# Reading the interface between a minibinder and parvalbumin

The starting design is a 78-residue minibinder that lays two helices against its target, the calcium-binding protein parvalbumin. Every structure and outcome described here is computed, and none comes from a measurement.

Parvalbumin sequence: MSLTSILSAEAIENAVKDCQAPDSFCYKKFFQLCGLSQKTPQEVKDVFRIIDEDNSGFIEEAELKFFLQRFFPGARTLTEKEIKSLLTAADDDSDGRIGVDEFQTMVSS

Starting binder sequence: GARIRRVAAFLRAAERALDEVRREQYDAVQEYLRQNGPGGGYSYEVVMRIAARFDRQKRLRRQRIRRLRALLRRLRAQ

Computed backbone of the complex, before any changes:
Amino acid sequence: MSLTSILSAEAIENAVKDCQAPDSFCYKKFFQLCGLSQKTPQEVKDVFRIIDEDNSGFIEEAELKFFLQRFFPGARTLTEKEIKSLLTAADDDSDGRIGVDEFQTMVSS
Amino acid sequence: GARIRRVAAFLRAAERALDEVRREQYDAVQEYLRQNGPGGGYSYEVVMRIAARFDRQKRLRRQRIRRLRALLRRLRAQ
């Protein structure tokens, strides 16, 4: 299953373009622009499985800087400030990982 | 102790190796975009095909990182 079977390539490109500047990434706006916030819970879980490239069930903190690249491989890395924003939005009980339930919550926020 | 510090060092080295593969992927995609992107003439499918060239390397590095993280967690729980 490819990412574009759920999200339009144009929407992904627009979302990444909107946050090209360092510190301009906002997860709520990103999910709205790429179309994910308009998807069903099952579609959101399917996207998570696609971007969780090793199927571990988690996106680890050390890999969060590559978040945008999971949607568009030529995208920039996130800044430390942006990484902290993602972790803060994920459940505080996370041990530096974002699981599917936390991802779902972030998308629907 | 010493074992926890050694495993943590191996983990950091494995994470740096994955960072390098992703930098190579980024550079390859950026080269394609430089040649085609300014006029909006690039193809998302080509971008994804370029990235796919790095999938095996990324998978191997992630597997090592996952094993080292699991080991480190076990050592710290003792």
């Amino acid at each position: 299953m490819s990412l574009t079977s759920i999200l339009s390539a144009e929407a992904i490109e627009n979302a990444v373009k909107d946050c090209q500047a360092p510190d301009s990434f906002c997860y709520k706006k990103f999910f709205q622009l790429c179309g994910l916030s308009q998807k069903t819970p099952q579609e959101v879980k399917d996207v998570f499985r696609i971007i969780d490239e090793d199927n571990s069930g988690f996106i680890e903190e050390a890999e969060l800087k590559f978040f945008l690249q999971r949607f568009f491989p030529g995208a920039r890395t996130l800044t430390e400030k942006e990484i902290k924003s993602l972790l803060t939005a994920a459940d505080d009980d996370s041990d530096g990982r974002i699981g599917v339930d936390e991802f779902q919550t972030m998308v629907s926020s | 102790g010493a074992r926890i510090r050694r495993v943590a060092a191996f983990l950091r080295a494995a994470e740096r190796a994955l960072d390098e593969v992703r930098r190579e992927q980024y550079d390859a995609v950026q080269e394609y975009l430089r040649q085609n992107g300014p006029g909006g003439g690039y193809s998302y499918e080509v971008v994804m095909r370029i990235a796919a060239r790095f999938d095996r390397q990324k998978r191997l590095r992630r597997q090592r990182i996952r094993r080292l993280r699991a080991l480190l967690r076990r050592l710290r729980a003792q």

At one end of the interface, binder Val29, Leu33, Val47, Met48 and Ala51 gather around the target loop that carries Phe72 and Pro73, while binder Tyr44 reaches the target's N-terminal region. At the other end, basic side chains on binder helix 2 face an acidic patch formed by target Glu53, Asp54, Glu60 and Glu63. Each variant is made from, and compared with, the best design so far, called the baseline.

## The Glu53 region and the Phe72 loop

With R22Y/K58Y, predicted binding is weaker. Binder Arg22 on helix 1 and Lys58 on helix 2 both form salt bridges with target Glu53. The new tyrosines lie against target Phe66 and Glu53, respectively, but carry no charge, and binder Arg62 also loses its bridge to Glu53. Depriving one carboxylate of all these partners is a plausible cost.

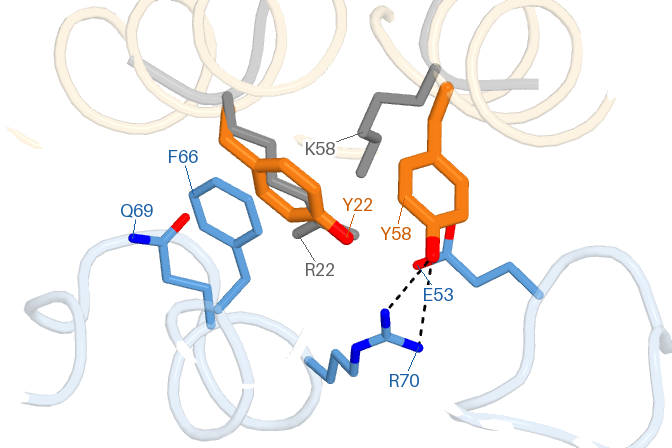
R22Y/K58Y near target Glu53, Phe66 and Arg70, with old side chains in gray, new ones in orange and target residues in blue. The close-ups each come from a single predicted structure, whose polar contacts are dashed; the discussion ignores those that don't recur across predictions.

The Y26L/L33M variant ranks lower than the baseline. On helix 1, binder Tyr26 covers target Gly74 and Ala75, whereas leucine reaches only Gly74. Met33 keeps the contact with target Phe72, but binder Gln25 slips off target Pro73. Poorer coverage of the loop may be responsible, though the two mutations cannot be separated.

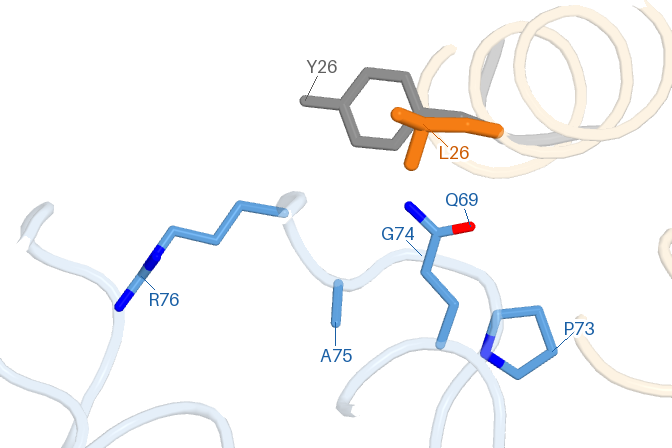
Y26L beside target Pro73, Gly74 and Ala75.

Y26M/R66N leaves predicted binding essentially unchanged, and the baseline is kept. Binder Met26 only grazes the target loop, and Asn66 on helix 2 gives up the arginine's salt bridge with target Asp54. Neither that bridge nor the ring at position 26 appears indispensable.

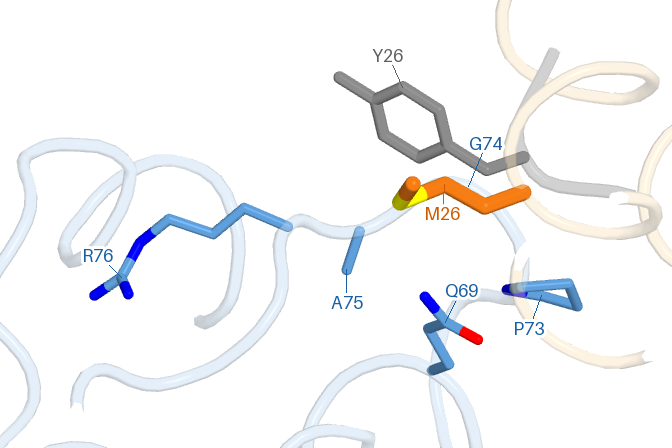
Y26M with target Gln69 and the stretch from Pro73 to Arg76.

## The N-terminal region and the flanking contacts

The variant Y44I/R69H is expected to be a much weaker binder. Binder Tyr44 nestles among target Thr4, Ala9, Ile12, Glu13 and Phe72 and hydrogen bonds to the backbone of Phe71. Isoleucine, shorter and without a hydroxyl, retains only Ala9 and Phe72. Farther along helix 2, His69 loses the arginine's salt bridge with target Glu60, so either mutation could contribute.

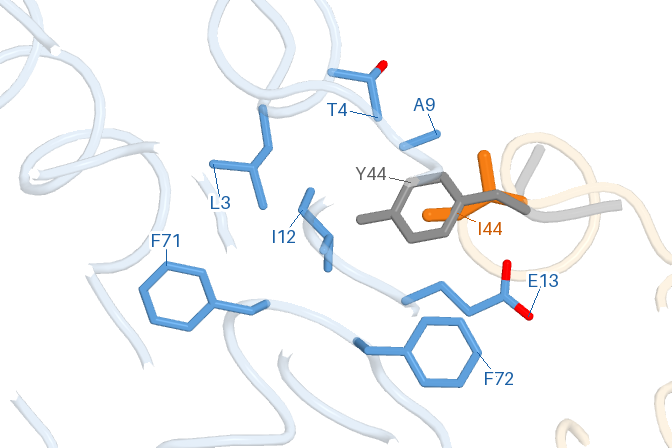
Y44I among target Thr4, Ala9, Ile12, Glu13, Phe71 and Phe72.

Predicted binding is reduced by L33A/Y42A. Binder Leu33 and Tyr42, the latter in the loop between the helices, both lean on target Phe72, and Tyr42 also meets target Glu13. The alanines are too short to maintain this packing, which may leave Phe72 less sheltered. Distant salt bridges also rearrange, so the cause need not be purely local.

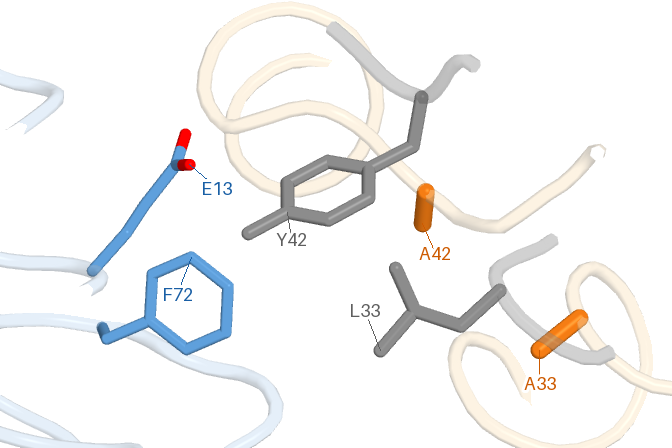
L33A/Y42A next to target Glu13 and Phe72.

D19A/E31D is predicted to be harmless, but it is not carried forward. Binder Asp19 on helix 1 pairs with target Lys65 and rests on Phe66, while alanine merely brushes Phe66. Binder position 31 has no lasting contact before or after. Surface salt bridges compete with water, which may explain why this one is dispensable.

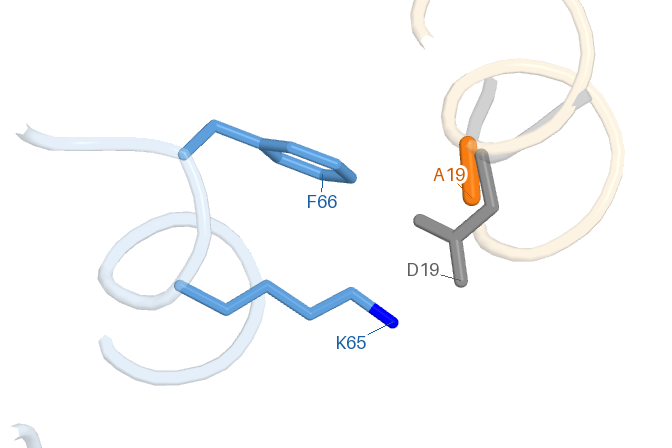
D19A facing target Lys65 and Phe66.

The E15A/Y44D/A51S variant ranks far lower. It cannot be placed reliably on the target, so only the old contacts guide interpretation. Binder Glu15 scarcely meets the target, but Asp44 puts a short, charged side chain where a ring was extensively packed, and Ser51 adds polarity where alanine touched target Pro73. Both could disfavor burial.

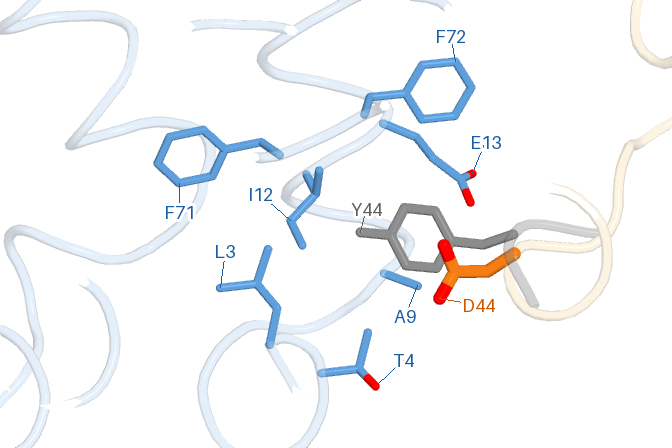
Y44D, overlaid on the baseline pose, near target Ala9, Ile12, Glu13 and Phe72.

For E45H/R69H, predicted binding is about the same, and the baseline stays. Binder His45 comes just within reach of target Thr4, His69 again lacks the bridge to target Glu60, and binder Arg66 picks up target Ser56. Since R69H is tolerated here, Y44I is the likelier source of the large loss in Y44I/R69H.

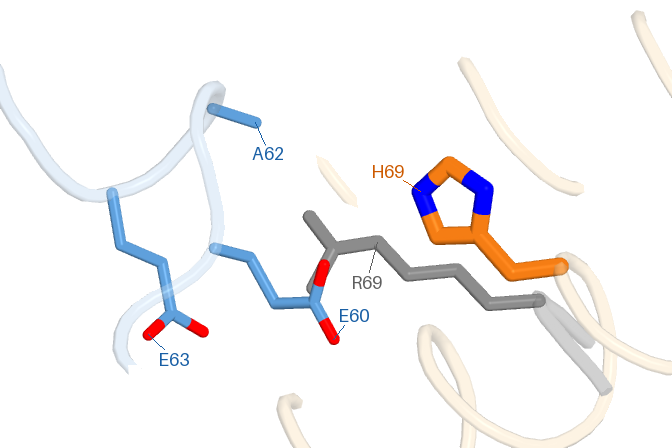
R69H opposite target Glu60, Ala62 and Glu63.

## Packing around Phe72 and Pro73

M48P/K58Q is predicted to be very harmful. In the baseline, binder Met48 sits against target Pro73 and Lys58 pairs with target Glu53, but the variant has no dependable bound arrangement. Proline lacks the backbone NH needed for helical hydrogen bonding and may distort helix 2. The charge lost at position 58 could add to the damage.

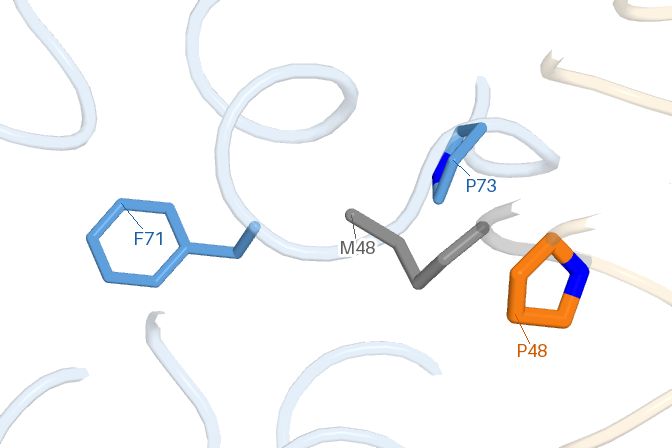
M48P alongside target Phe71 and Pro73.

Predicted binding is weaker with L33Q/Y44W. Binder Gln33 still touches target Phe72, though with a more polar side chain. Trp44 preserves much of the tyrosine's packing but loses target Glu13 and the hydrogen bond to the Phe71 backbone, suggesting that a larger ring does not replace a well-placed hydroxyl. Binder Arg69 also loses its bridge to target Glu60.

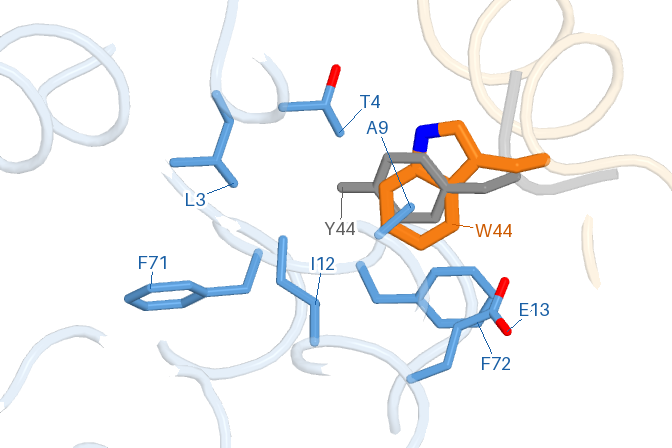
Y44W surrounded by target Thr4, Ala9, Ile12, Phe71 and Phe72.

Y26Q/V47Y ranks far below the baseline, and its position on the target is uncertain. Binder Val47 normally fits against target Phe72 and Pro73, where a bulky tyrosine may not have room. Position 26 has already tolerated methionine, which points toward V47Y, although a cost from glutamine is not excluded.

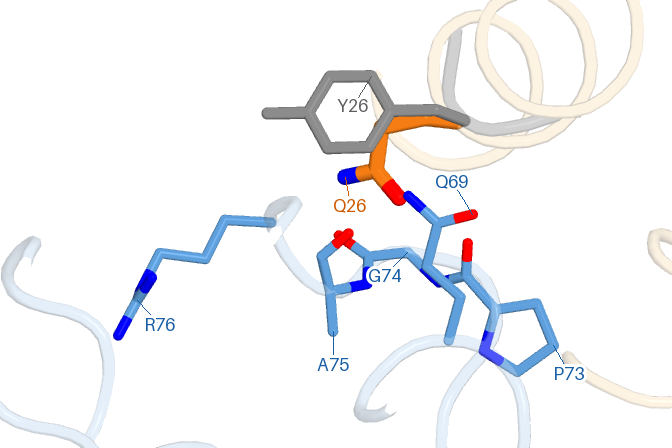
Y26Q, overlaid on the baseline pose, beside target Pro73, Gly74 and Ala75.

## The acidic patch and the rim of the loop

With L18V/R66N, predicted binding is improved, and this variant becomes the baseline. Binder Val18 on helix 1 loses the leucine's faint contact with target Glu63, Asn66 drops the bridge to target Asp54, and binder Arg69 switches its salt bridge from target Glu60 to Glu63. These contacts do not clearly explain the gain. R66N brings no benefit alongside Y26M, so it cannot simply be given the credit.

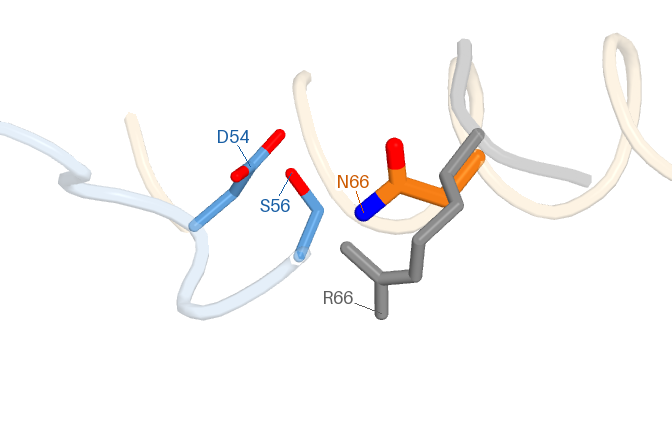
R66N near target Asp54 and Ser56.

The Q25L/R62L variant is expected to be a weaker binder. In the new baseline, binder Gln25 hydrogen bonds to the backbone of target Pro73, and binder Arg62 forms salt bridges with target Asp54 and Glu63. The leucines still touch the target but make none of these polar interactions, and either loss could matter. Binder Leu33 also parts from target Phe72.

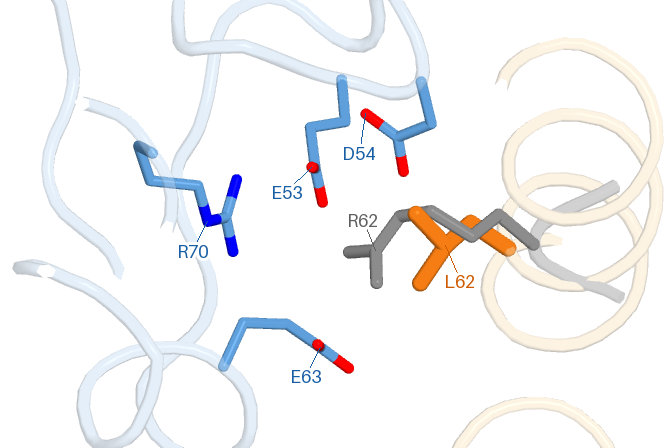
R62L facing target Glu53, Asp54, Glu63 and Arg70.

Q30H/L33Q/A51S greatly reduces predicted binding. No trustworthy complex emerges, but all three original residues hold the same target loop: binder Gln30 hydrogen bonds to the backbone of its Gly74, while Leu33 and Ala51 cover its Phe72 and Pro73. Changing the hydrogen-bonding group while making two nonpolar contacts polar may loosen the whole grip.

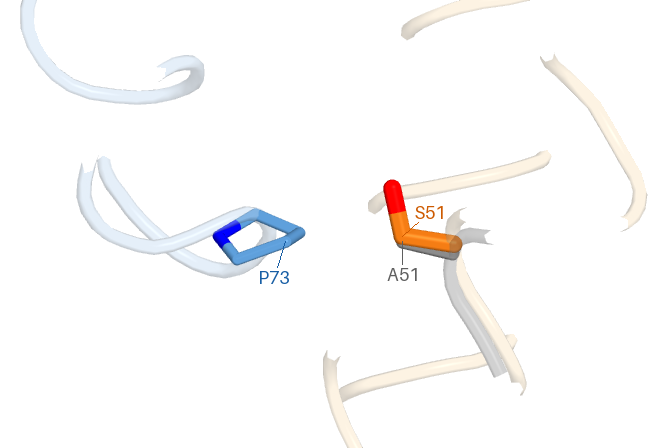
A51S next to target Pro73.

Y26F/Y42F, which removes two hydroxyl groups, ranks lower. Both binder rings keep their packing partners, but position 42 loses a hydrogen bond that it makes to target Glu13 in this baseline, and binder Tyr44 also loses touch with Glu13. A less favorable fit of the nonpolar rings is possible, but neither hydroxyl is shown to be essential.

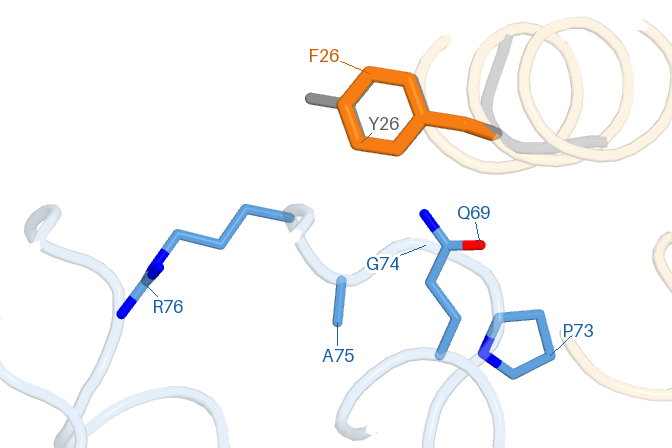
Y26F against target Pro73, Gly74 and Ala75.

Predicted binding is much weaker for Q25N/R62F/R73G. The shorter binder Asn25 hardly reaches target Pro73 and loses the backbone hydrogen bond. Phe62 sets a nonpolar ring against target Glu53 and Asp54, without the arginine's salt bridges. Gly73 removes a positive charge near target Arg97, but glycine may also fray the end of helix 2. Any of the three could contribute.

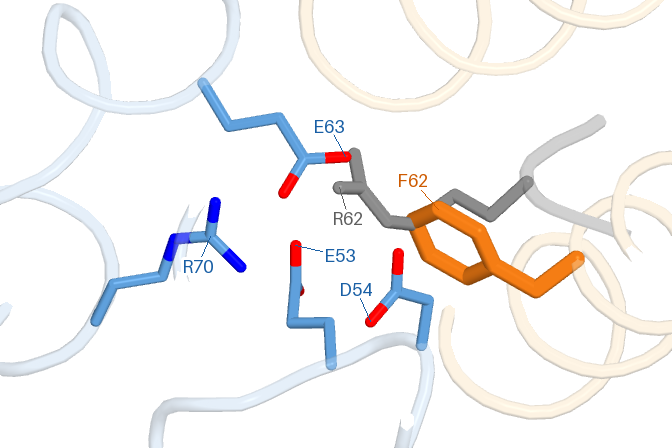
R62F among target Glu53, Asp54, Glu63 and Arg70.

## The surface around Phe66 and Arg70

The R22W/Y42Q/R62Y variant is expected to be a stronger binder, and all three mutations pass into the baseline. Binder Arg22 and Arg62 form salt bridges, but both also lie near the positive target Arg70. Trp22 instead spreads over target Glu53, Phe66, Gln69 and Arg70, and Tyr62 lies along target Glu53, Asp54 and Glu63. Broader packing and less repulsion plausibly outweigh the lost bridges, though no mutation is tested alone.

Binder Gln42 makes no lasting contact, so the Tyr42 interactions are dispensable in this setting. Position 62 can also do without a charge, which suggests that the Gln25 mutations may have contributed to the earlier losses with Leu62 and Phe62.

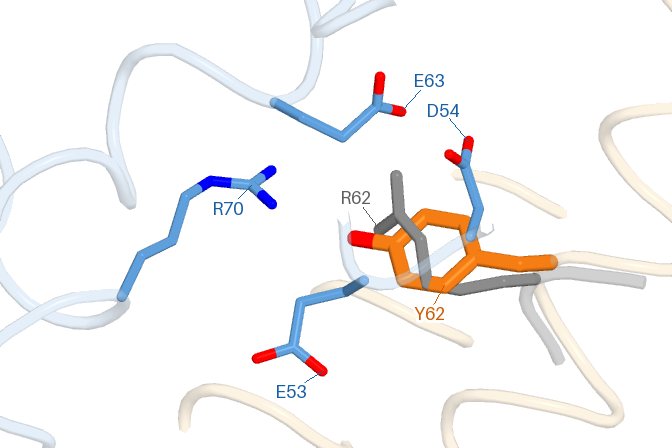
R62Y with target Glu53, Asp54, Glu63 and Arg70.

W22E/M48F is predicted to be harmful. Binder Glu22 gains a salt bridge with target Arg70 and still meets Phe66, but it gives up the tryptophan's wider packing and brings a negative charge close to target Glu53. Binder Phe48 loses the methionine's contact with target Pro73. The new bridge apparently does not repay these costs.

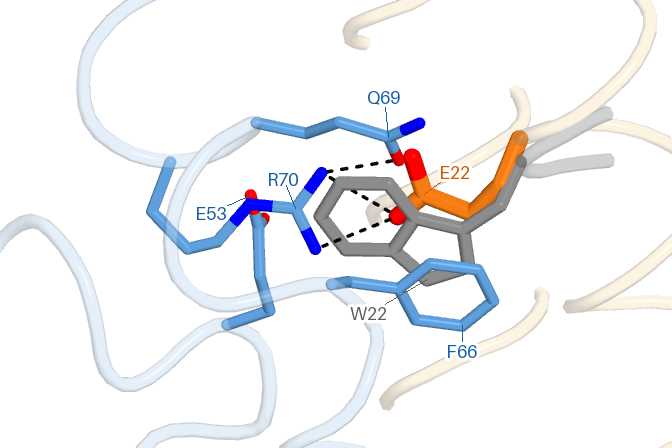
W22E near target Glu53, Phe66, Gln69 and Arg70.

## The interface as a whole

The best design carries L18V/R22W/Y42Q/R62Y/R66N. It ranks higher than the starting design, and its interface is predicted with confidence.

Its sequence is: GARIRRVAAFLRAAERAVDEVWREQYDAVQEYLRQNGPGGGQSYEVVMRIAARFDRQKRLRYQRINRLRALLRRLRAQ

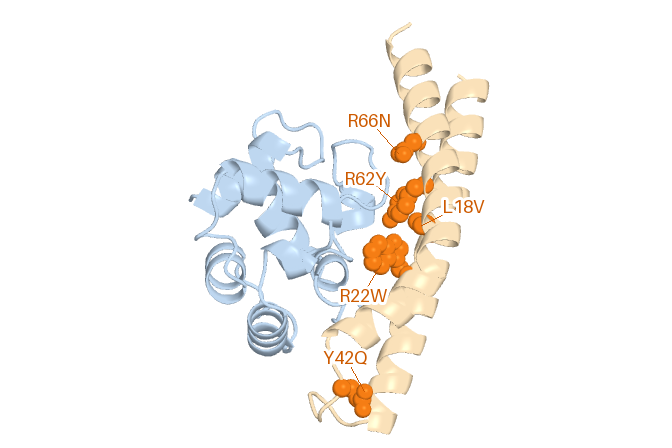
The final complex, with parvalbumin in pale blue, the binder in pale orange and side chains that differ from the start as orange spheres.

The predictions favor a binder that closely surrounds target Phe72 and Pro73. Tyrosine at binder position 44 is the best-supported choice, combining broad packing with a hydrogen bond to the target backbone. Binder Val29, Leu33, Val47, Met48 and Ala51 provide a fitted nonpolar surface, while Gln25 and Gln30 have the length and polarity to reach the loop's backbone. Because the mutations come in groups, these individual preferences remain inferences.

Toward the acidic patch, the favored combination is tryptophan at binder position 22 and tyrosine at 62, with Lys58 retained as a partner for target Glu53. The starting salt bridges from binder positions 19, 66 and 69 appear optional. The predictions argue against replacing Tyr44, putting proline within helix 2, crowding the loop or making its nonpolar contacts polar, and leaving target Glu53 without a positive partner.